Scientist: The target is a Fusobacterium necrophorum protein annotated as Pirin. Its sequence is: MKYQVEIKKEASKKFKKLDNSIKNILLSWIMKNLQNCSNPRAFGKALKGNLSDKWRYRVGDYRILVKIFTSNLNLSRLRSQDF

The binder is an antibody Fv with a heavy chain (HC) and a light chain (LC), starting as: VH: QVQLPESGPRLVKPSETLSLTCSVSGERISLLGNSWTWIRQHPGKGLEWIGNIKFGEEPYYSPSLKTRLTISIDTSKNQFYLRLNSATAADTAVYYCARSLLLLGEKNELYYRMDVWGQGTTVTVSS VL: DIVMTQSPLSLPVTPGEPASISCRSSQSLLKSDGYNSLDWYLQKPGQSPQLLIYLASNRFSGVPDRFSGSGSGTYFTLKISRVEAEDVGVYYCMQTLQTPYTFGQGTKVEIK

This is the structural model for those sequences.
Amino acid sequence: MKYQVEIKKEASKKFKKLDNSIKNILLSWIMKNLQNCSNPRAFGKALKGNLSDKWRYRVGDYRILVKIFTSNLNLSRLRSQDF
Amino acid sequence: QVQLPESGPRLVKPSETLSLTCSVSGERISLLGNSWTWIRQHPGKGLEWIGNIKFGEEPYYSPSLKTRLTISIDTSKNQFYLRLNSATAADTAVYYCARSLLLLGEKNELYYRMDVWGQGTTVTVSS
Amino acid sequence: DIVMTQSPLSLPVTPGEPASISCRSSQSLLKSDGYNSLDWYLQKPGQSPQLLIYLASNRFSGVPDRFSGSGSGTYFTLKISRVEAEDVGVYYCMQTLQTPYTFGQGTKVEIK
Repeated sequence: MKYQVEIKKEASKKFKKLDNSIKNILLSWIMKNLQNCSNPRAFGKALKGNLSDKWRYRVGDYRILVKIFTSNLNLSRLRSQDF
Repeated sequence: QVQLPESGPRLVKPSETLSLTCSVSGERISLLGNSWTWIRQHPGKGLEWIGNIKFGEEPYYSPSLKTRLTISIDTSKNQFYLRLNSATAADTAVYYCARSLLLLGEKNELYYRMDVWGQGTTVTVSS
Repeated sequence: DIVMTQSPLSLPVTPGEPASISCRSSQSLLKSDGYNSLDWYLQKPGQSPQLLIYLASNRFSGVPDRFSGSGSGTYFTLKISRVEAEDVGVYYCMQTLQTPYTFGQGTKVEIK
């Protein structure tokens, strides 16, 4: 089973405001590591206090937060560092 | 299989708005990274890029059309649209929609290529 | 705008012969990672365009190996090692380095 990454409205607004070089870094990482992956839980961390369907990954100074469904990863938030 | 049928009126009167729909099947239009593109071809002429849009981002438009052109997405219908205001006979063409598929290069470079095309729809602008 | 210039504009061929199409860009299409933002498309009679070659030299899935692309910077070539009847149509190069994205004028390949 391969997962597809969809971006949600809130995350897309943050993505739109990023400098292009940062967009490319984040997009490259997501497409390389999450798009078409077989196990999105093989790395990253479950969110503290959350169920196993909410996961986070660290990419440089940013954190990518997703909600994991049967065959989709909904990219729900993009956060800088400890923001 | 991803398919991109175009639809809309085949005849448009001058000064009216040319409106086309591209219905995307086999893929969610909200997938990250891919770009959704409009291309046109005037009678007996070559291909002309009109513009493209990624979900959640501002569209890019051909400068020659920018003042009259709107490209938008409706994720609930899994469709994207072309709207060209103040149509003239010069807008008579075959219109294609296409998926511009994201490809990763080296050093975080990104590339796009149009790997899926619609069948095309002919729009005539005439009184 | 980046101007794309194809040569020749008309190319009559005999089946089984090689064919070569050139494409020049008004500025370099080479990016810092060593790839060129240059693609080739074929529009067969009565059909939508189809992708043949991407990033100057990579054959798209399902494209026969008689098609090859080469070149870098401002000069690119599409070659067909042995033309078949099904290869007739109009060939376009396209740059995607910067907007507005632009096509060459097209090269019409036909059987003579």

Where does it sit?

Colleague: Its three HC loops lie against a strand and the neighboring helices of the target. Both the structures and the binding outcomes are computed, not measured. Numbering runs sequentially along each chain, and residues without an HC label belong to the target.

Scientist: Does the HC Leu31 to Asn mutant bind less well than the starting design?

Colleague: Yes, it is predicted to bind far less well. HC Leu31, in CDR-H1, rests against Gln4 on the target's strand. Asparagine's polar amide may be a poor substitute for that hydrocarbon surface, but the mutant has no reliable placement to inspect.

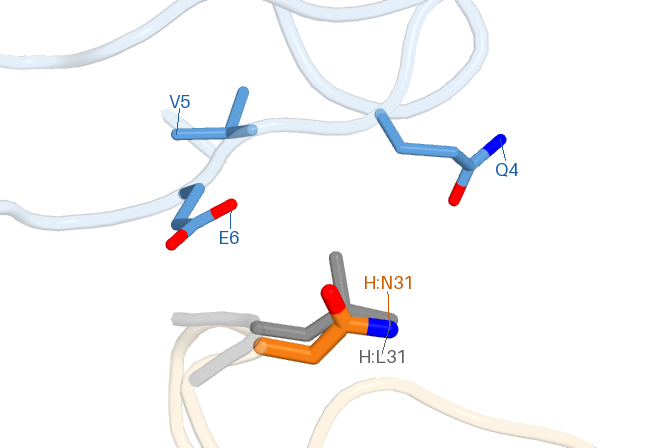
HC Leu31 to Asn near Gln4, Val5 and Glu6, with the old side chain gray, the new one orange and target residues blue. Each close-up shows one of several predicted models, with close polar atoms joined by dashes; only those that persist from model to model count as bonds in the text.

Scientist: Would HC Leu32 to Gly hurt the binder's grip?

Colleague: Yes, it should weaken predicted binding greatly. HC Leu32 forms a backbone hydrogen bond with Val5 and nestles among Val5, Ile7, Leu27 and Ile30. The mutant's position is uncertain, but glycine presumably leaves that hydrophobic patch uncovered and loosens the loop.

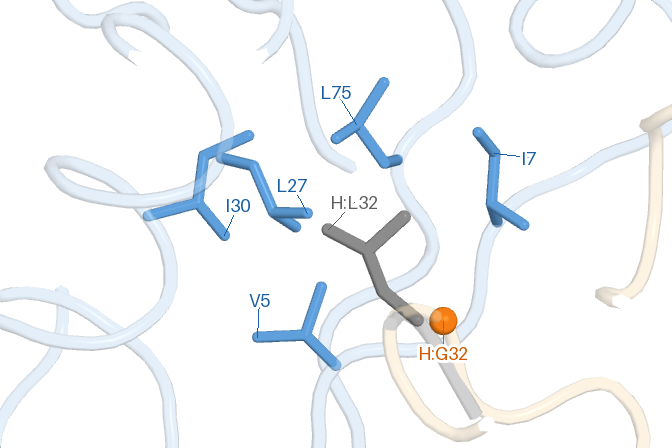
HC Leu32 to Gly, overlaid on the parent's pose, near Val5, Ile7, Leu27 and Ile30.

Scientist: Up, down, or flat: binding after HC Leu102 to Ile?

Colleague: Down, in the prediction. This CDR-H3 leucine spans Leu27 and Met31 on a target helix, whereas isoleucine keeps only Met31. Branching nearer the backbone may spoil the fit. Elsewhere, HC Leu31 replaces HC Arg28 in packing against Glu6.

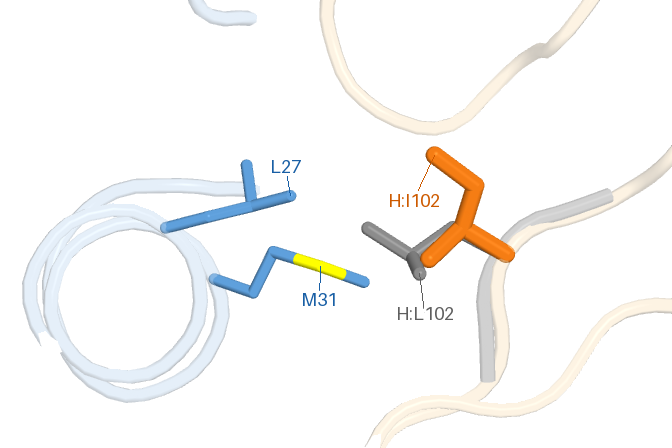
HC Leu102 to Ile beside Leu27 and Met31.

Scientist: Does the mutant combining HC Arg28 to Tyr and HC Leu104 to Arg bind less well?

Colleague: Yes, modelled binding is far weaker. In the parent sequence, HC Arg28 lies against acidic Glu6, and HC Leu104 against Met31 and Lys32. The swaps remove a positive charge near an acid and add one near a lysine. Either could hurt, but they come together and give no trustworthy structure.

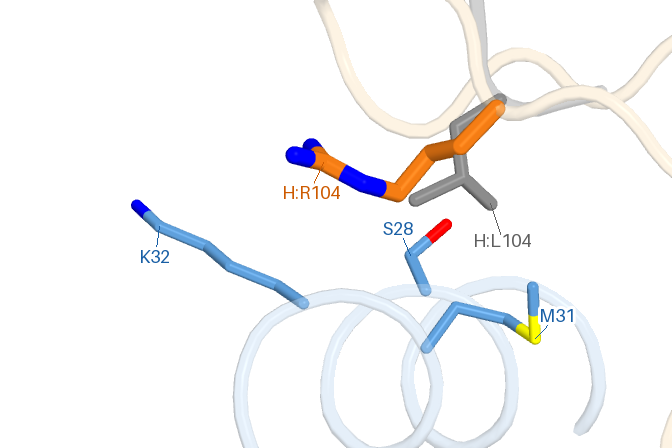
HC Leu104 to Arg near Ser28, Met31 and Lys32.

Scientist: Would HC Asn108 to Gly hurt the grip?

Colleague: Yes, it is expected to weaken binding. The CDR-H3 asparagine leans on Ile25, while glycine only grazes Asn24 and Ser28. HC Leu110 gains contact with Ser28, apparently too little to offset the missing side chain or added flexibility.

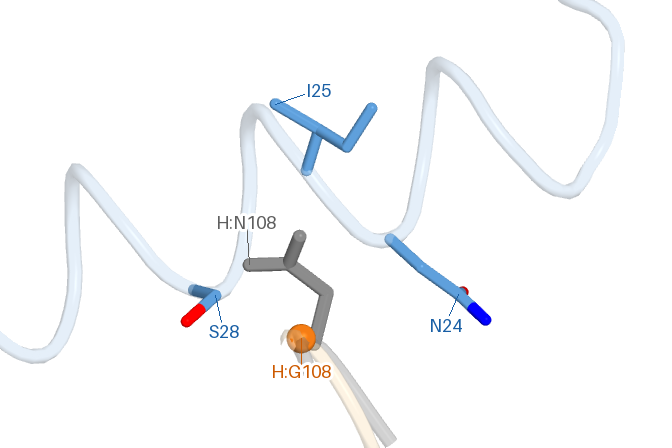
HC Asn108 to Gly near Asn24, Ile25 and Ser28.

Scientist: Up, down, or flat after HC Gly33 to Arg?

Colleague: Predicted binding goes up, and this becomes the parent sequence. The CDR-H1 glycine hardly reaches Leu27, but the long arginine extends to Gln35 in a target loop. HC Ser30 and HC Leu31 also gain packing against Glu6, and HC Asn108 trades Ile25 for a backbone hydrogen bond to Ser28, so the benefit may be spread across two loops.

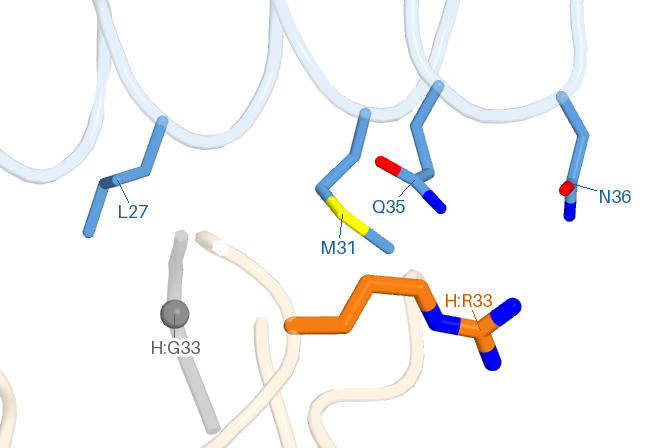
HC Gly33 to Arg near Leu27, Met31, Gln35 and Asn36.

Scientist: Does the HC Leu32 to Tyr mutant bind less well than this parent sequence?

Colleague: Yes, far less well by prediction. The leucine now touches Met31 as well as Val5, Ile7, Leu27 and Ile30. No dependable arrangement emerges for tyrosine, whose bulky ring and hydroxyl probably fit badly there. Taken with glycine, this suggests a need for a medium-sized hydrophobic side chain.

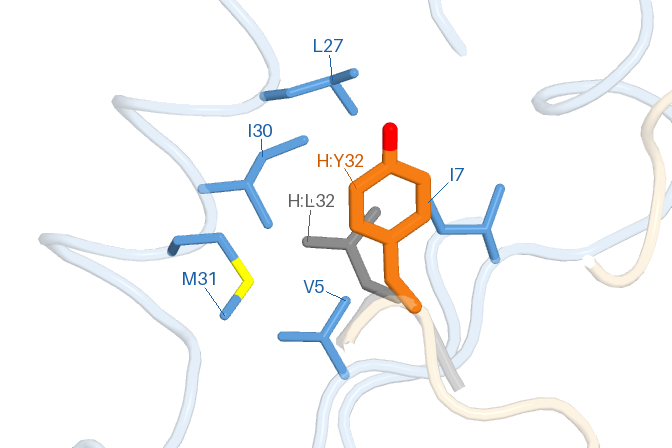
HC Leu32 to Tyr among Val5, Ile7, Leu27, Ile30 and Met31.

Scientist: Would HC Arg28 to Lys hurt the grip?

Colleague: No, computed binding holds about steady. Arginine makes a salt bridge with Glu6 and a hydrogen bond to Asn72. Lysine keeps the salt bridge and packs against Glu6, so the Asn72 bond looks dispensable. The parent sequence keeps arginine.

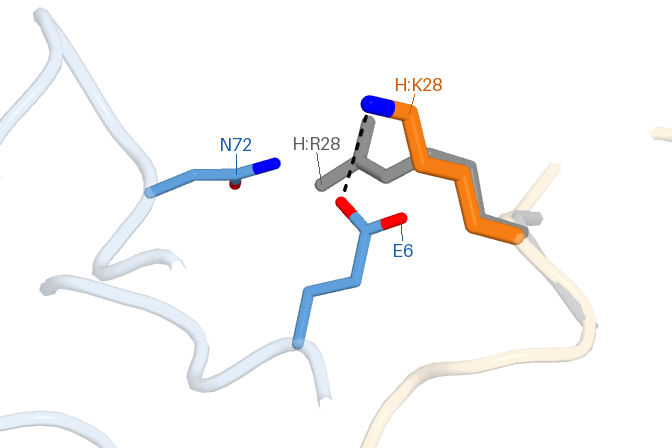
HC Arg28 to Lys beside Glu6 and Asn72.

Scientist: Up, down, or flat after HC Leu102 to Asn?

Colleague: Sharply down, as modelled. Leucine presses against Met31, which the polar asparagine scarcely meets. HC Leu32 also loses Leu27, HC Leu104 loses Ser28 and HC Leu110 loses Asn24, suggesting that this leucine helps seat the others.

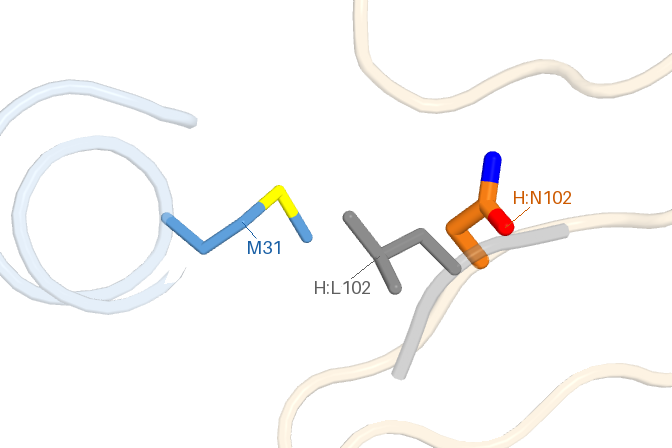
HC Leu102 to Asn beside Met31.

Scientist: Does the mutant with HC Phe55 to Asp and HC Glu58 to Ile bind less well?

Colleague: Yes, its predicted binding is much weaker. In CDR-H2, phenylalanine covers Ile7 and Ser12, which aspartate only skims. Isoleucine meets Lys16 more fully than glutamate does, but cannot pair with its charge. HC Asn108 regains Ile25, while HC Ser30 loses its backbone hydrogen bond with Ile7. Neither swap can be blamed alone.

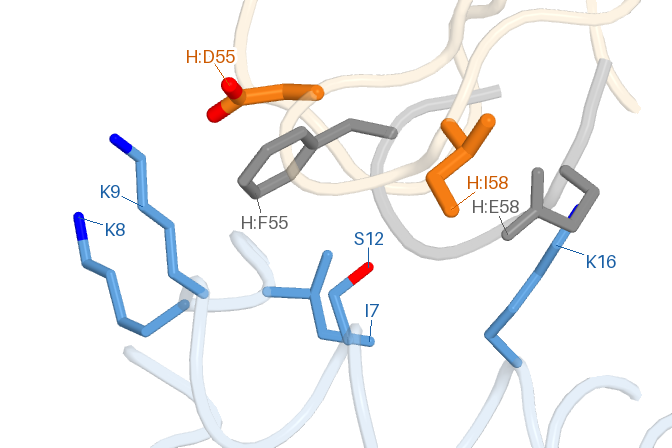
HC Phe55 to Asp and HC Glu58 to Ile near Ile7, Ser12 and Lys16.

Scientist: Would HC Phe55 to Tyr hurt the grip?

Colleague: No, it is predicted to improve it, and the swap joins the parent sequence. Tyrosine keeps an aromatic ring against Ile7 and Ser12, and HC Lys54 gains contact with Leu27. The hydroxyl may suit this partly polar surface, though the ring's unchanged partners do not explain the gain.

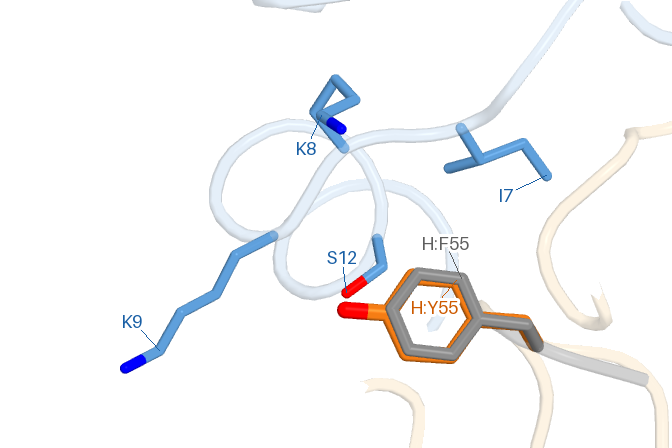
HC Phe55 to Tyr near Ile7, Lys8, Lys9 and Ser12.

Scientist: Up, down, or flat for HC Leu102 to Ile in this parent sequence?

Colleague: Far down, by prediction. Leucine's packing against Met31 gives way to faint contact with Leu27 and Met31, and both HC Asn108 and HC Leu110 lose packing against Ser28. Since both side chains are hydrophobic and equal in size, shape seems to matter here.

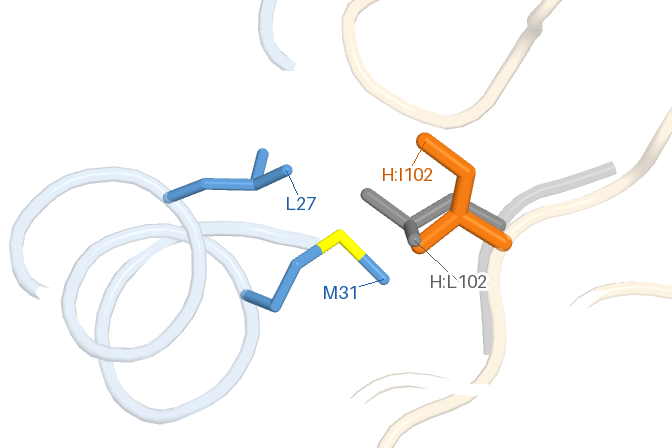
HC Leu102 to Ile next to Leu27 and Met31.

Scientist: Does the mutant with HC Leu31 to Met and HC Gly56 to Ile bind less well?

Colleague: No, it is predicted to bind better, and both swaps carry forward. Where leucine touches Glu6, flexible methionine lies along Gln4, Val5 and Glu6. Isoleucine gives up glycine's backbone hydrogen bond with Lys16 but reaches hydrophobic Ile7, Phe15 and Leu27. HC Tyr55 adds a backbone hydrogen bond to Ser12, while HC Ser30 loses packing against Glu6 and HC Lys54 against Leu27. Broader packing plausibly helps, but the two contributions cannot be separated.

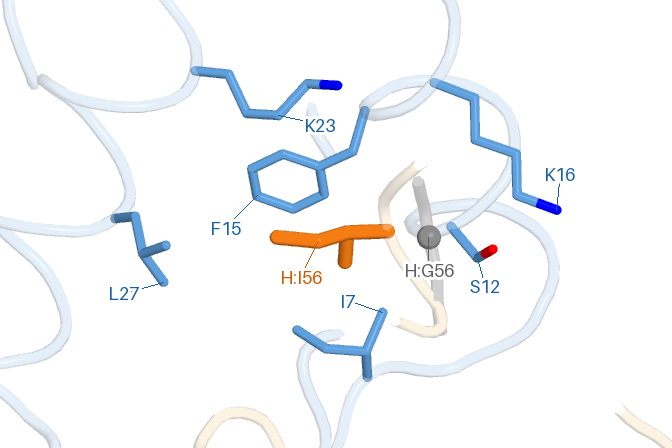
HC Gly56 to Ile near Ile7, Phe15, Lys16 and Leu27.

Scientist: Would HC Met31 to Thr hurt the grip?

Colleague: Yes, modelled binding weakens greatly. Threonine merely brushes Val5 and Glu6, and a new salt bridge from HC Glu57 to Lys23 does not compensate. Like asparagine, it may be too short and polar to cover the strand.

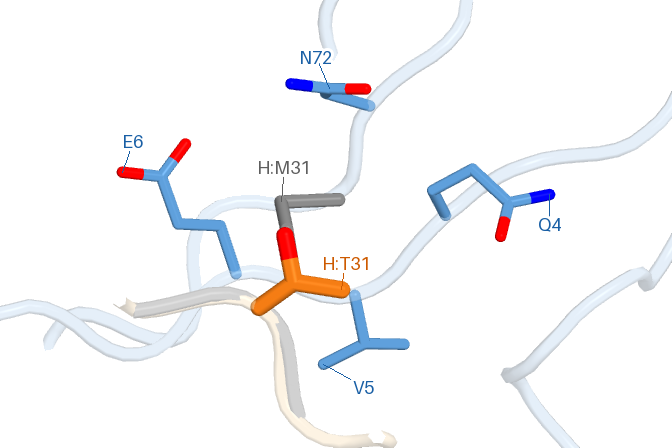
HC Met31 to Thr near Gln4, Val5, Glu6 and Asn72.

Scientist: Up, down, or flat after HC Tyr112 to Phe?

Colleague: About flat in the prediction, so tyrosine stays. It has only marginal contact with Leu27, and phenylalanine has no consistent target partner, so the hydroxyl seems to contribute little. HC Lys54 regains Leu27 as HC Leu110 loses Ser28.

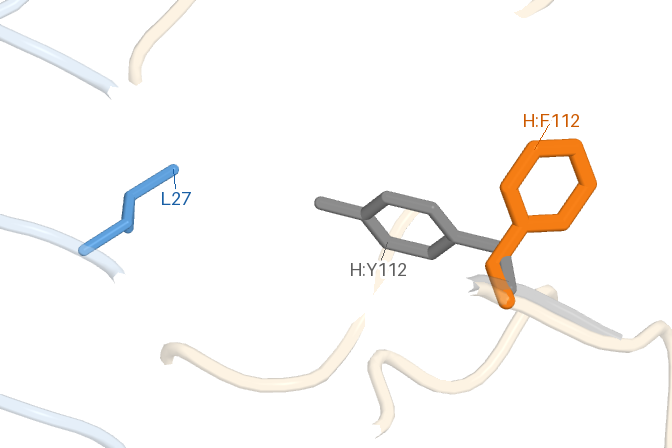
HC Tyr112 to Phe near Leu27.

Scientist: Does the mutant with HC Arg28 to Ser and HC Leu32 to Ile bind less well?

Colleague: No, it is expected to bind about as well, and neither swap is kept. Serine replaces the Glu6 salt bridge with a hydrogen bond. Isoleucine retains the backbone bond to Val5 and most of the hydrophobic patch, missing the target's Met31, while HC Met31 loses Val5. Both replacements appear to preserve the essential chemistry.

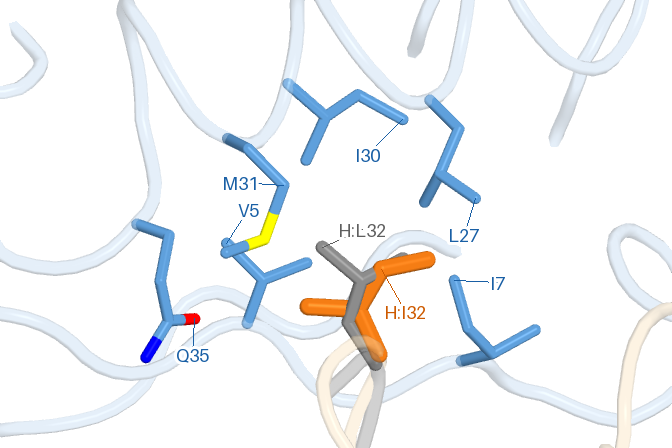
HC Leu32 to Ile near Val5, Ile7, Leu27, Ile30 and Met31.

Scientist: Which design is best overall?

Colleague: The one carrying HC Leu31 to Met, HC Gly33 to Arg, HC Phe55 to Tyr and HC Gly56 to Ile, with the LC unchanged. It is predicted to bind far better than the start, with a confidently modelled interface: VH: QVQLPESGPRLVKPSETLSLTCSVSGERISMLRNSWTWIRQHPGKGLEWIGNIKYIEEPYYSPSLKTRLTISIDTSKNQFYLRLNSATAADTAVYYCARSLLLLGEKNELYYRMDVWGQGTTVTVSS VL: DIVMTQSPLSLPVTPGEPASISCRSSQSLLKSDGYNSLDWYLQKPGQSPQLLIYLASNRFSGVPDRFSGSGSGTYFTLKISRVEAEDVGVYYCMQTLQTPYTFGQGTKVEIK

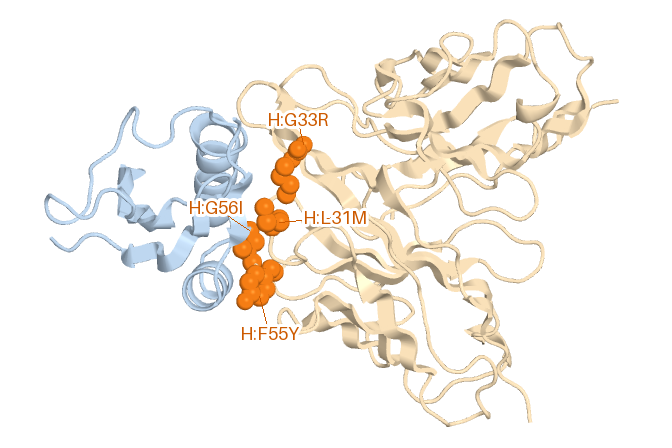
The whole final complex, with the target pale blue, the binder pale orange and side chains that differ from the start as orange spheres.

Scientist: What does this target want from a binder?

Colleague: The predictions favor backbone pairing with its strand, through HC Ser30 and HC Leu32, and well-fitted hydrophobic cover beside it. That means leucine, or perhaps isoleucine, at HC position 32, and HC Leu102 against Leu27 and Met31, with HC Leu104, HC Asn108 and HC Leu110 along the same helix.

Around that core, they favor the long HC Met31 together with hydrophobic HC Ile56, aromatic HC Tyr55 over Ile7 and Ser12, and HC Arg33 reaching Gln35. HC position 28 seems to accept different side chains that can bond with Glu6. They argue against short polar residues at HC position 31, glycine or tyrosine at HC position 32, isoleucine or asparagine at HC position 102, and glycine at HC position 108.